Nanobody variants against an SCP domain-containing protein from the Terrabacteria group

The nanobody covers an exposed strand of this SCP domain-containing protein, together with the helices and loops on either side. CDR3 runs along the strand and pairs with its backbone, while CDR2 rests on a neighbouring helix and loop. All structures and binding effects described here are computed, and none has been measured in a laboratory.

Target sequence: MVKLVNAERSKAGCSPLTVNAKLTKAAQDHSQDMADHKNMSHTGSDGSSPGDRITKAGYSWSAYGENVAYGYNSPESVMQGWMTSPGHKRNILDCSFKEIGVGHAQPGDYWTQDFGAAQ

Starting nanobody: QVQLVESGGALVQPGGSLRLSCAASGRSISDDAVIWYRQAPGKEREWVAYISEGARFILYEDSVKGRFTISRDDARNTVYLQMNSLKPEDTAVYYCAADVKIEGAHRQYWGQGTQVTVSS

Numbering is sequential along each chain and follows no antibody scheme. Every mutation is in the binder, and each variant is compared with its parent, the best design up to that point.

Q108H, in CDR3, is predicted to be very harmful. The parent's glutamine lies against target W61, hydrogen bonds to the W61 backbone and to Q119, and pairs backbone to backbone with S62. The variant cannot be placed reliably on the target, perhaps because a rigid ring fits poorly where the flexible glutamine lay.

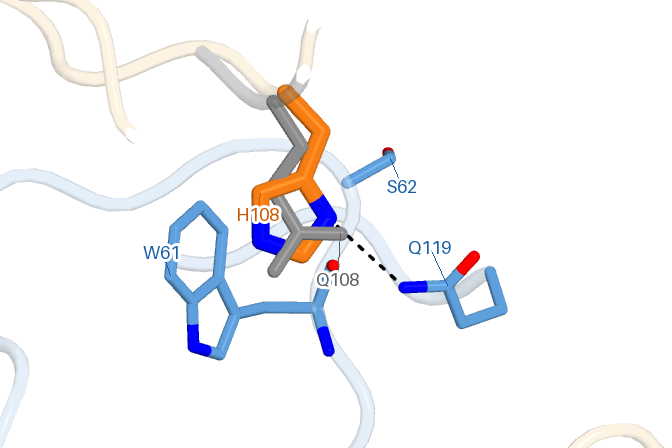
Q108H beside target W61, S62 and Q119, with the old side chain in gray, the new one in orange and target residues in blue. Each close-up shows one of several predicted models, with close polar atoms joined by dashes; the text follows the consensus of the predictions, so the two can differ.

R107Y, also in CDR3, is expected to hurt. The arginine rests on target A63, forms a salt bridge with D94 and hydrogen bonds to S96. Tyrosine has no positive charge to offer D94, a likely cost, although the variant's binding mode is uncertain.

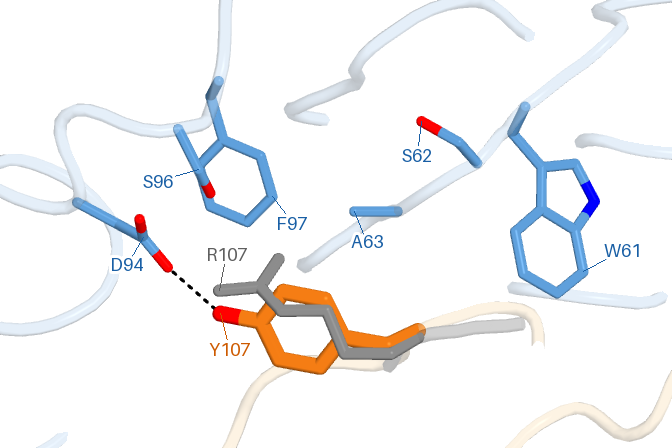
R107Y with target A63, D94, S96 and nearby residues.

With F57L in CDR2, the modelled interface deteriorates. The phenylalanine ring spreads across target D46, G47, S48 and D52. Leucine probably covers less of this surface, but no dependable structure emerges to show it.

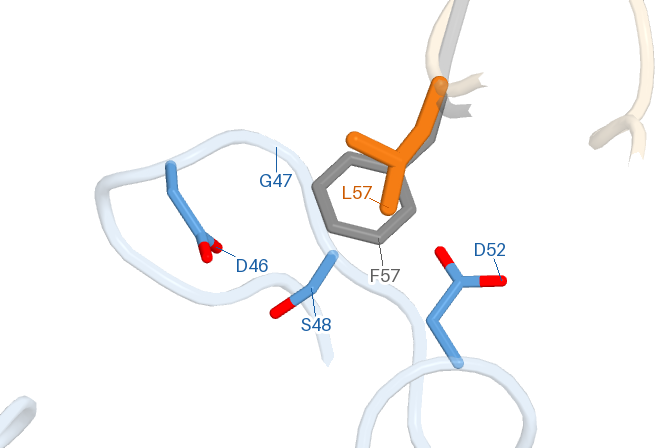
F57L with target D46, G47, S48 and D52.

Q108T is predicted to be deleterious. The complex is too uncertain to read contacts from. Threonine may be too short either to reach target Q119 or to cover W61 as glutamine does.

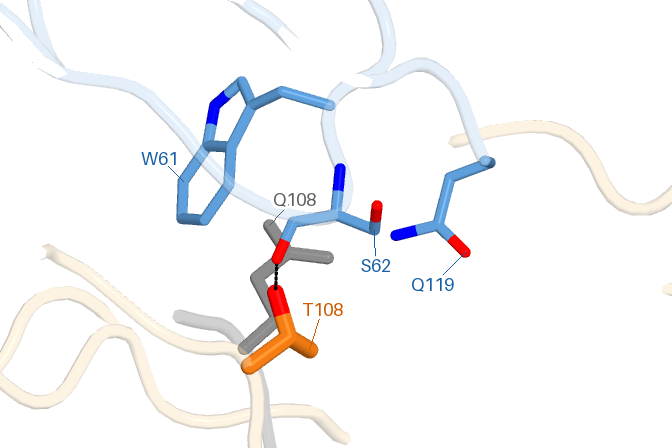
Q108T with target W61, S62 and Q119.

G104S, in CDR3, is predicted to be beneficial and becomes part of the parent. Glycine only grazes target R90 and N91, whereas serine sits against G87 and hydrogen bonds to N91. Binder E103 also gains a salt bridge with target R90, so a small polar side chain appears to settle the loop against this helix.

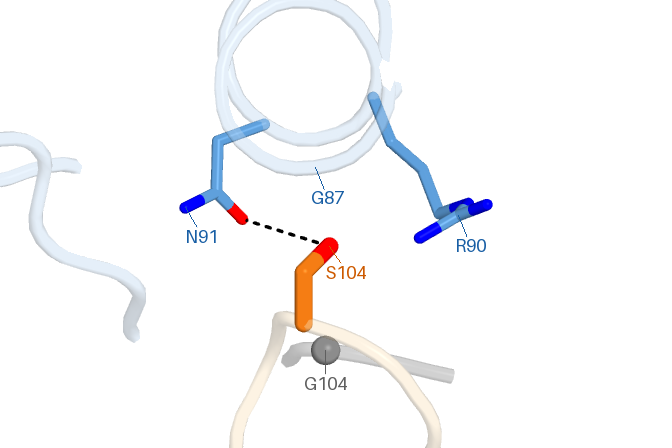
G104S with target G87, R90 and N91.

H106Y, in CDR3, is expected to hurt badly. The histidine engages target Y64 through backbone pairing, a further hydrogen bond and close packing. The variant has no reliable placement, and the larger tyrosine may be unable to reproduce that geometry.

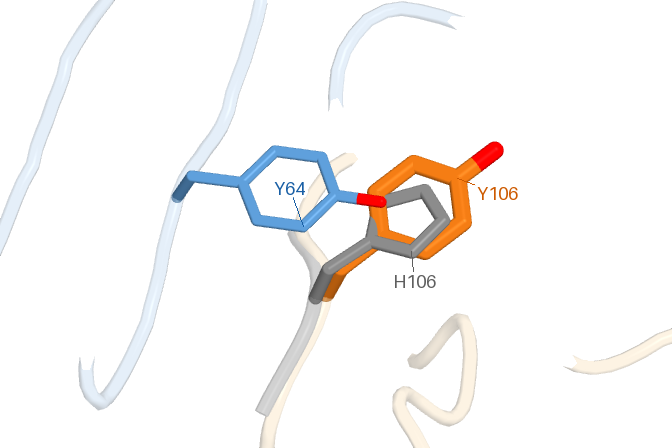
H106Y with target Y64.

Q108I is predicted to be neutral, and the parent stays. Isoleucine keeps the packing against target W61 and S62 and the backbone pairing with S62, but gives up the hydrogen bonds to W61 and Q119. Binder Y37 and L59 also lose their packing against target Q119 and T55, respectively. A nonpolar side chain of suitable size can apparently make up for these losses.

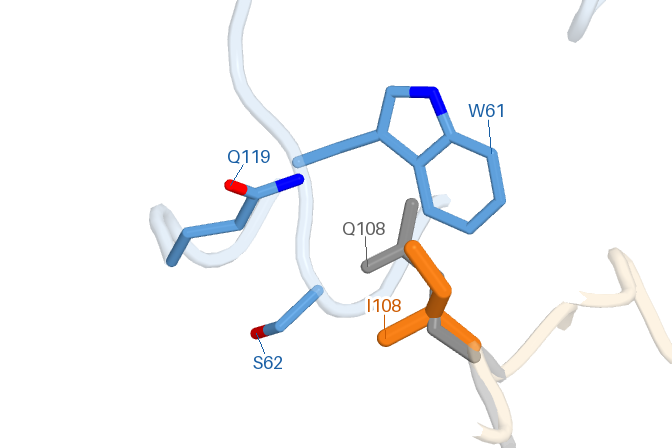
Q108I with target W61, S62 and Q119.

The modelled interface deteriorates sharply with A105L in CDR3. The alanine makes only glancing contact with target Y64, N91, D94 and F97. The space among them may be too tight for leucine, though the variant's structure is too uncertain to confirm a clash.

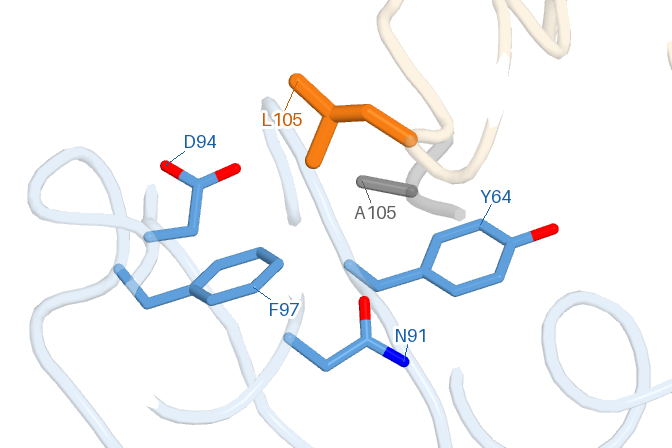
A105L with target Y64, N91, D94 and F97.

F57L, now on the parent carrying S104, is again predicted to be harmful. Leucine still meets target S48 and D52 but loses D46 and G47, which suggests that this loop needs the breadth of the aromatic ring.

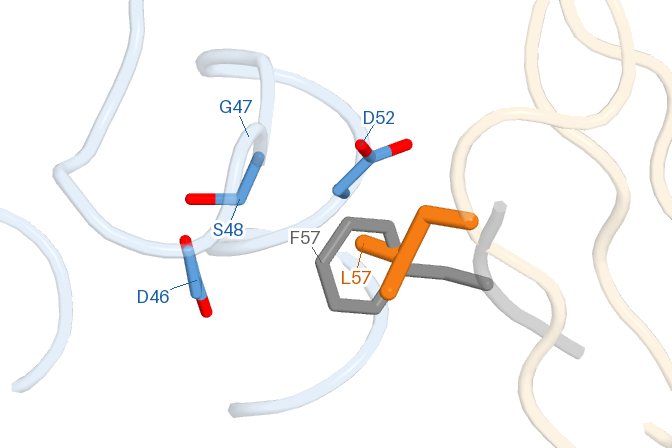
F57L with target D46, G47, S48 and D52.

F57L+Q108L is predicted to be harmless but is not carried forward. L57 retains only target D52, and binder L59 loses target T55. L108 lies on target W61 and keeps the backbone pairing with S62, without glutamine's other hydrogen bonds. Since F57L alone is unfavorable on this same parent, Q108L appears to offset its cost.

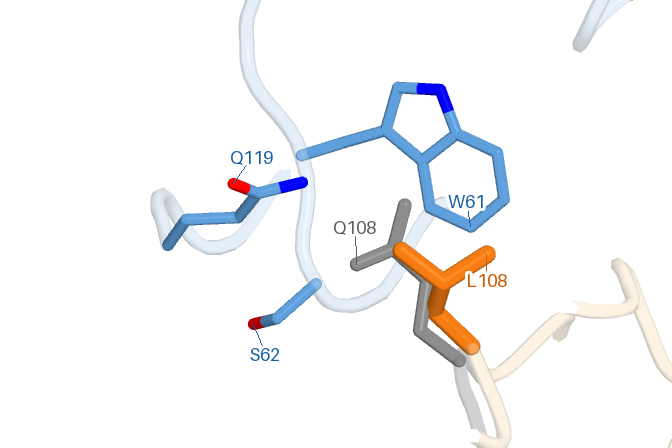
Q108L with target W61, S62 and Q119.

I35S+H106V is predicted to be strongly deleterious. In the parent, I35 of CDR1 leans on target W61 and H106 holds target Y64. Both mutations shrink a side chain that meets an aromatic ring, but the variant gives no trustworthy complex, and their effects cannot be separated.

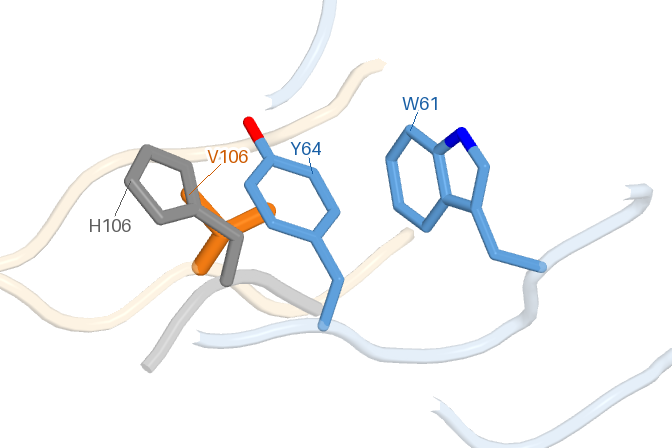
H106V with target W61 and Y64, the variant being laid onto the earlier design's pose.

With D99G in CDR3, the modelled interface improves greatly, and this variant becomes the parent. The aspartate contacts target W61 and Y64 and hydrogen bonds to Y64, while glycine merely brushes W61. Binder R107 also loses its packing against target A63. Lost contacts do not explain the gain. One possibility is that burying a carboxylate against aromatic rings costs more than its hydrogen bond repays, and another is that glycine lets the loop relax.

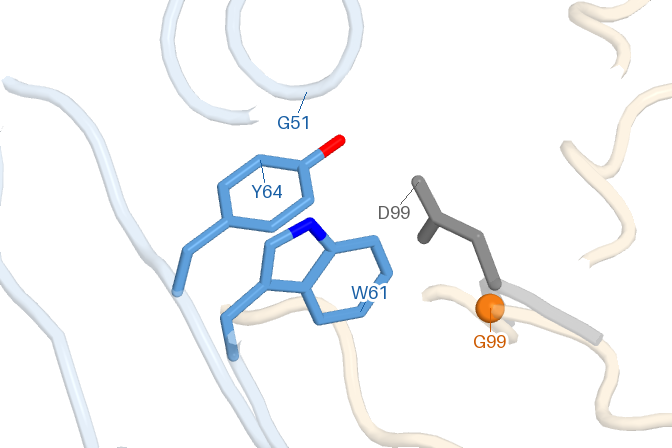
D99G with target G51, W61 and Y64.

R56Q+H106M is expected to hurt severely. In CDR2, the hydrogen bond from position 56 moves from the backbone of target G47 to that of D46. M106 lies against target W61 and Y64 and keeps the backbone pairing, but lacks histidine's additional hydrogen bond to Y64. That loss is a plausible cause, though R56Q may contribute.

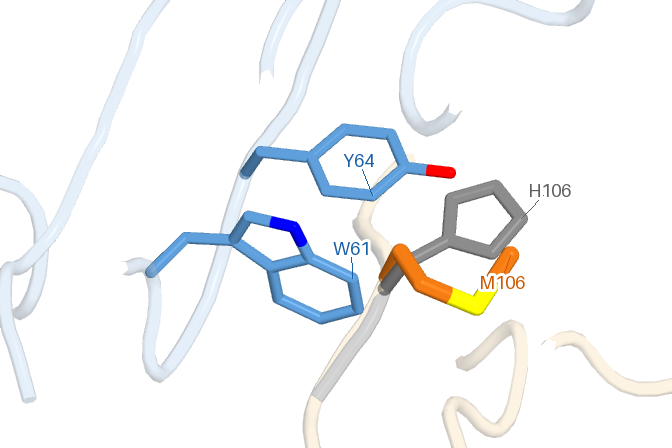
H106M with target W61 and Y64.

R107K is predicted to be harmful. Lysine keeps the charge but loses the salt bridge with target D94 and the hydrogen bond to S96, and a new hydrogen bond from binder S104 to target R90 does not compensate. Arginine's longer reach and forked end seem to matter along with its charge.

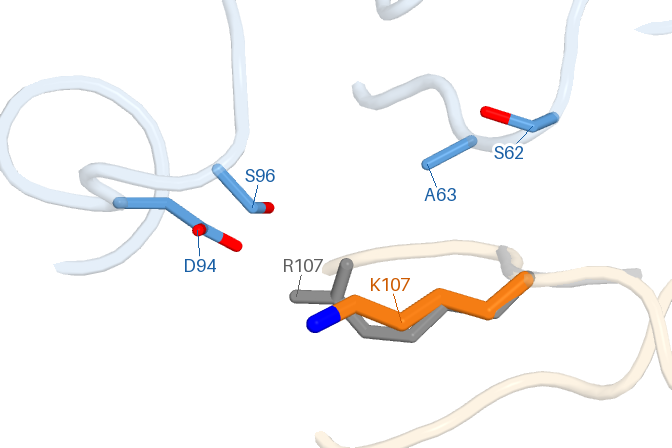
R107K with target S62, A63, D94 and S96.

S104T+Q108L is expected to help, and both mutations pass into the parent. In the G99 background, S104 only skims the target, whereas T104 sits against target G87 and R90 and hydrogen bonds to N91. L108 preserves the packing against target W61 and S62 and the backbone pairing, while glutamine's other hydrogen bonds go, as does the one from binder Y37 to target Q119. Added nonpolar contact at either position could account for the gain.

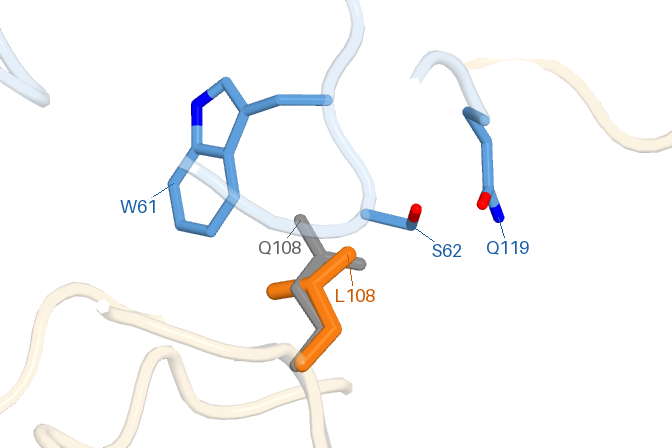
Q108L with target W61, S62 and Q119.

E53F+L108E is predicted to be highly deleterious, and its binding mode is unresolved. E53F removes a CDR2 negative charge close to target D52, which looks favorable, but adds a bulky ring. L108E puts a charge where leucine covers target W61. Either mutation could be responsible.

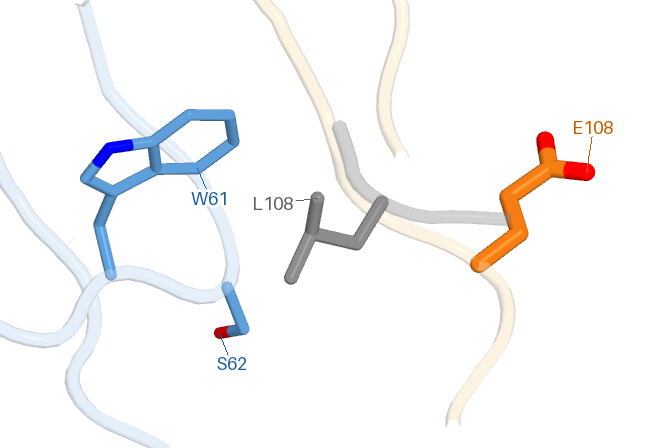
L108E with target W61 and S62.

With F57L+T104S, the modelled interface deteriorates. L57 keeps target D52 but leaves D46, G47 and S48. S104 still hydrogen bonds to target N91 but lacks threonine's packing against G87 and R90. F57L is unfavorable alone in earlier parents, so the share due to T104S is unclear.

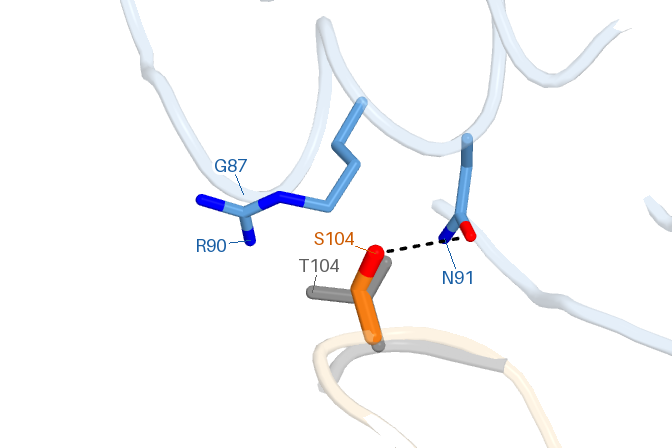
T104S with target G87, R90 and N91.

The best design overall is D99G+G104T+Q108L relative to the starting nanobody. Its interface is modelled with confidence and is predicted to be far better than the starting one.

Final nanobody: QVQLVESGGALVQPGGSLRLSCAASGRSISDDAVIWYRQAPGKEREWVAYISEGARFILYEDSVKGRFTISRDDARNTVYLQMNSLKPEDTAVYYCAAGVKIETAHRLYWGQGTQVTVSS

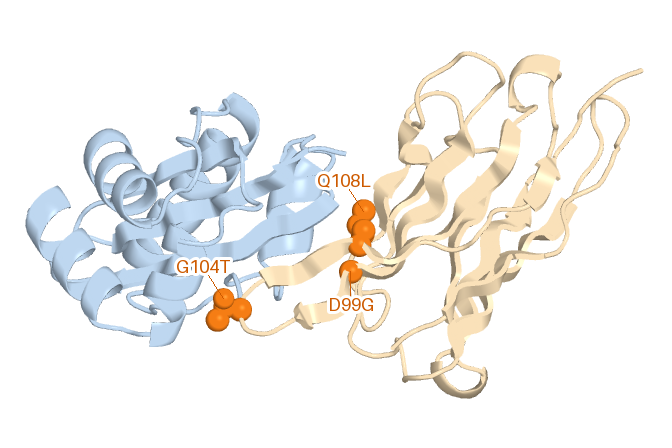
The whole final complex, with the target in pale blue, the binder in pale orange and the side chains that differ from the start as orange spheres.

The predictions favor a binder whose CDR3 pairs with the target backbone at S62 and Y64. Along that stretch they favor histidine at binder position 106 for target Y64, arginine at 107 for target D94 and S96, and an uncharged side chain at 108 that covers target W61. Leucine fills that role in the best design, and glutamine and isoleucine are also tolerated. Elsewhere in the binder they favor glycine over aspartate at 99, a small hydroxyl-bearing residue at 104 facing target N91, alanine at 105, and phenylalanine at 57 across the target's D46 to S48 loop.

The predictions disfavor extra bulk at binder position 105, tyrosine at 106, lysine or tyrosine at 107, histidine or threonine at 108, and leucine at 57. Valine or methionine at 106 and glutamate at 108 are also suspect, though each appears only alongside another mutation.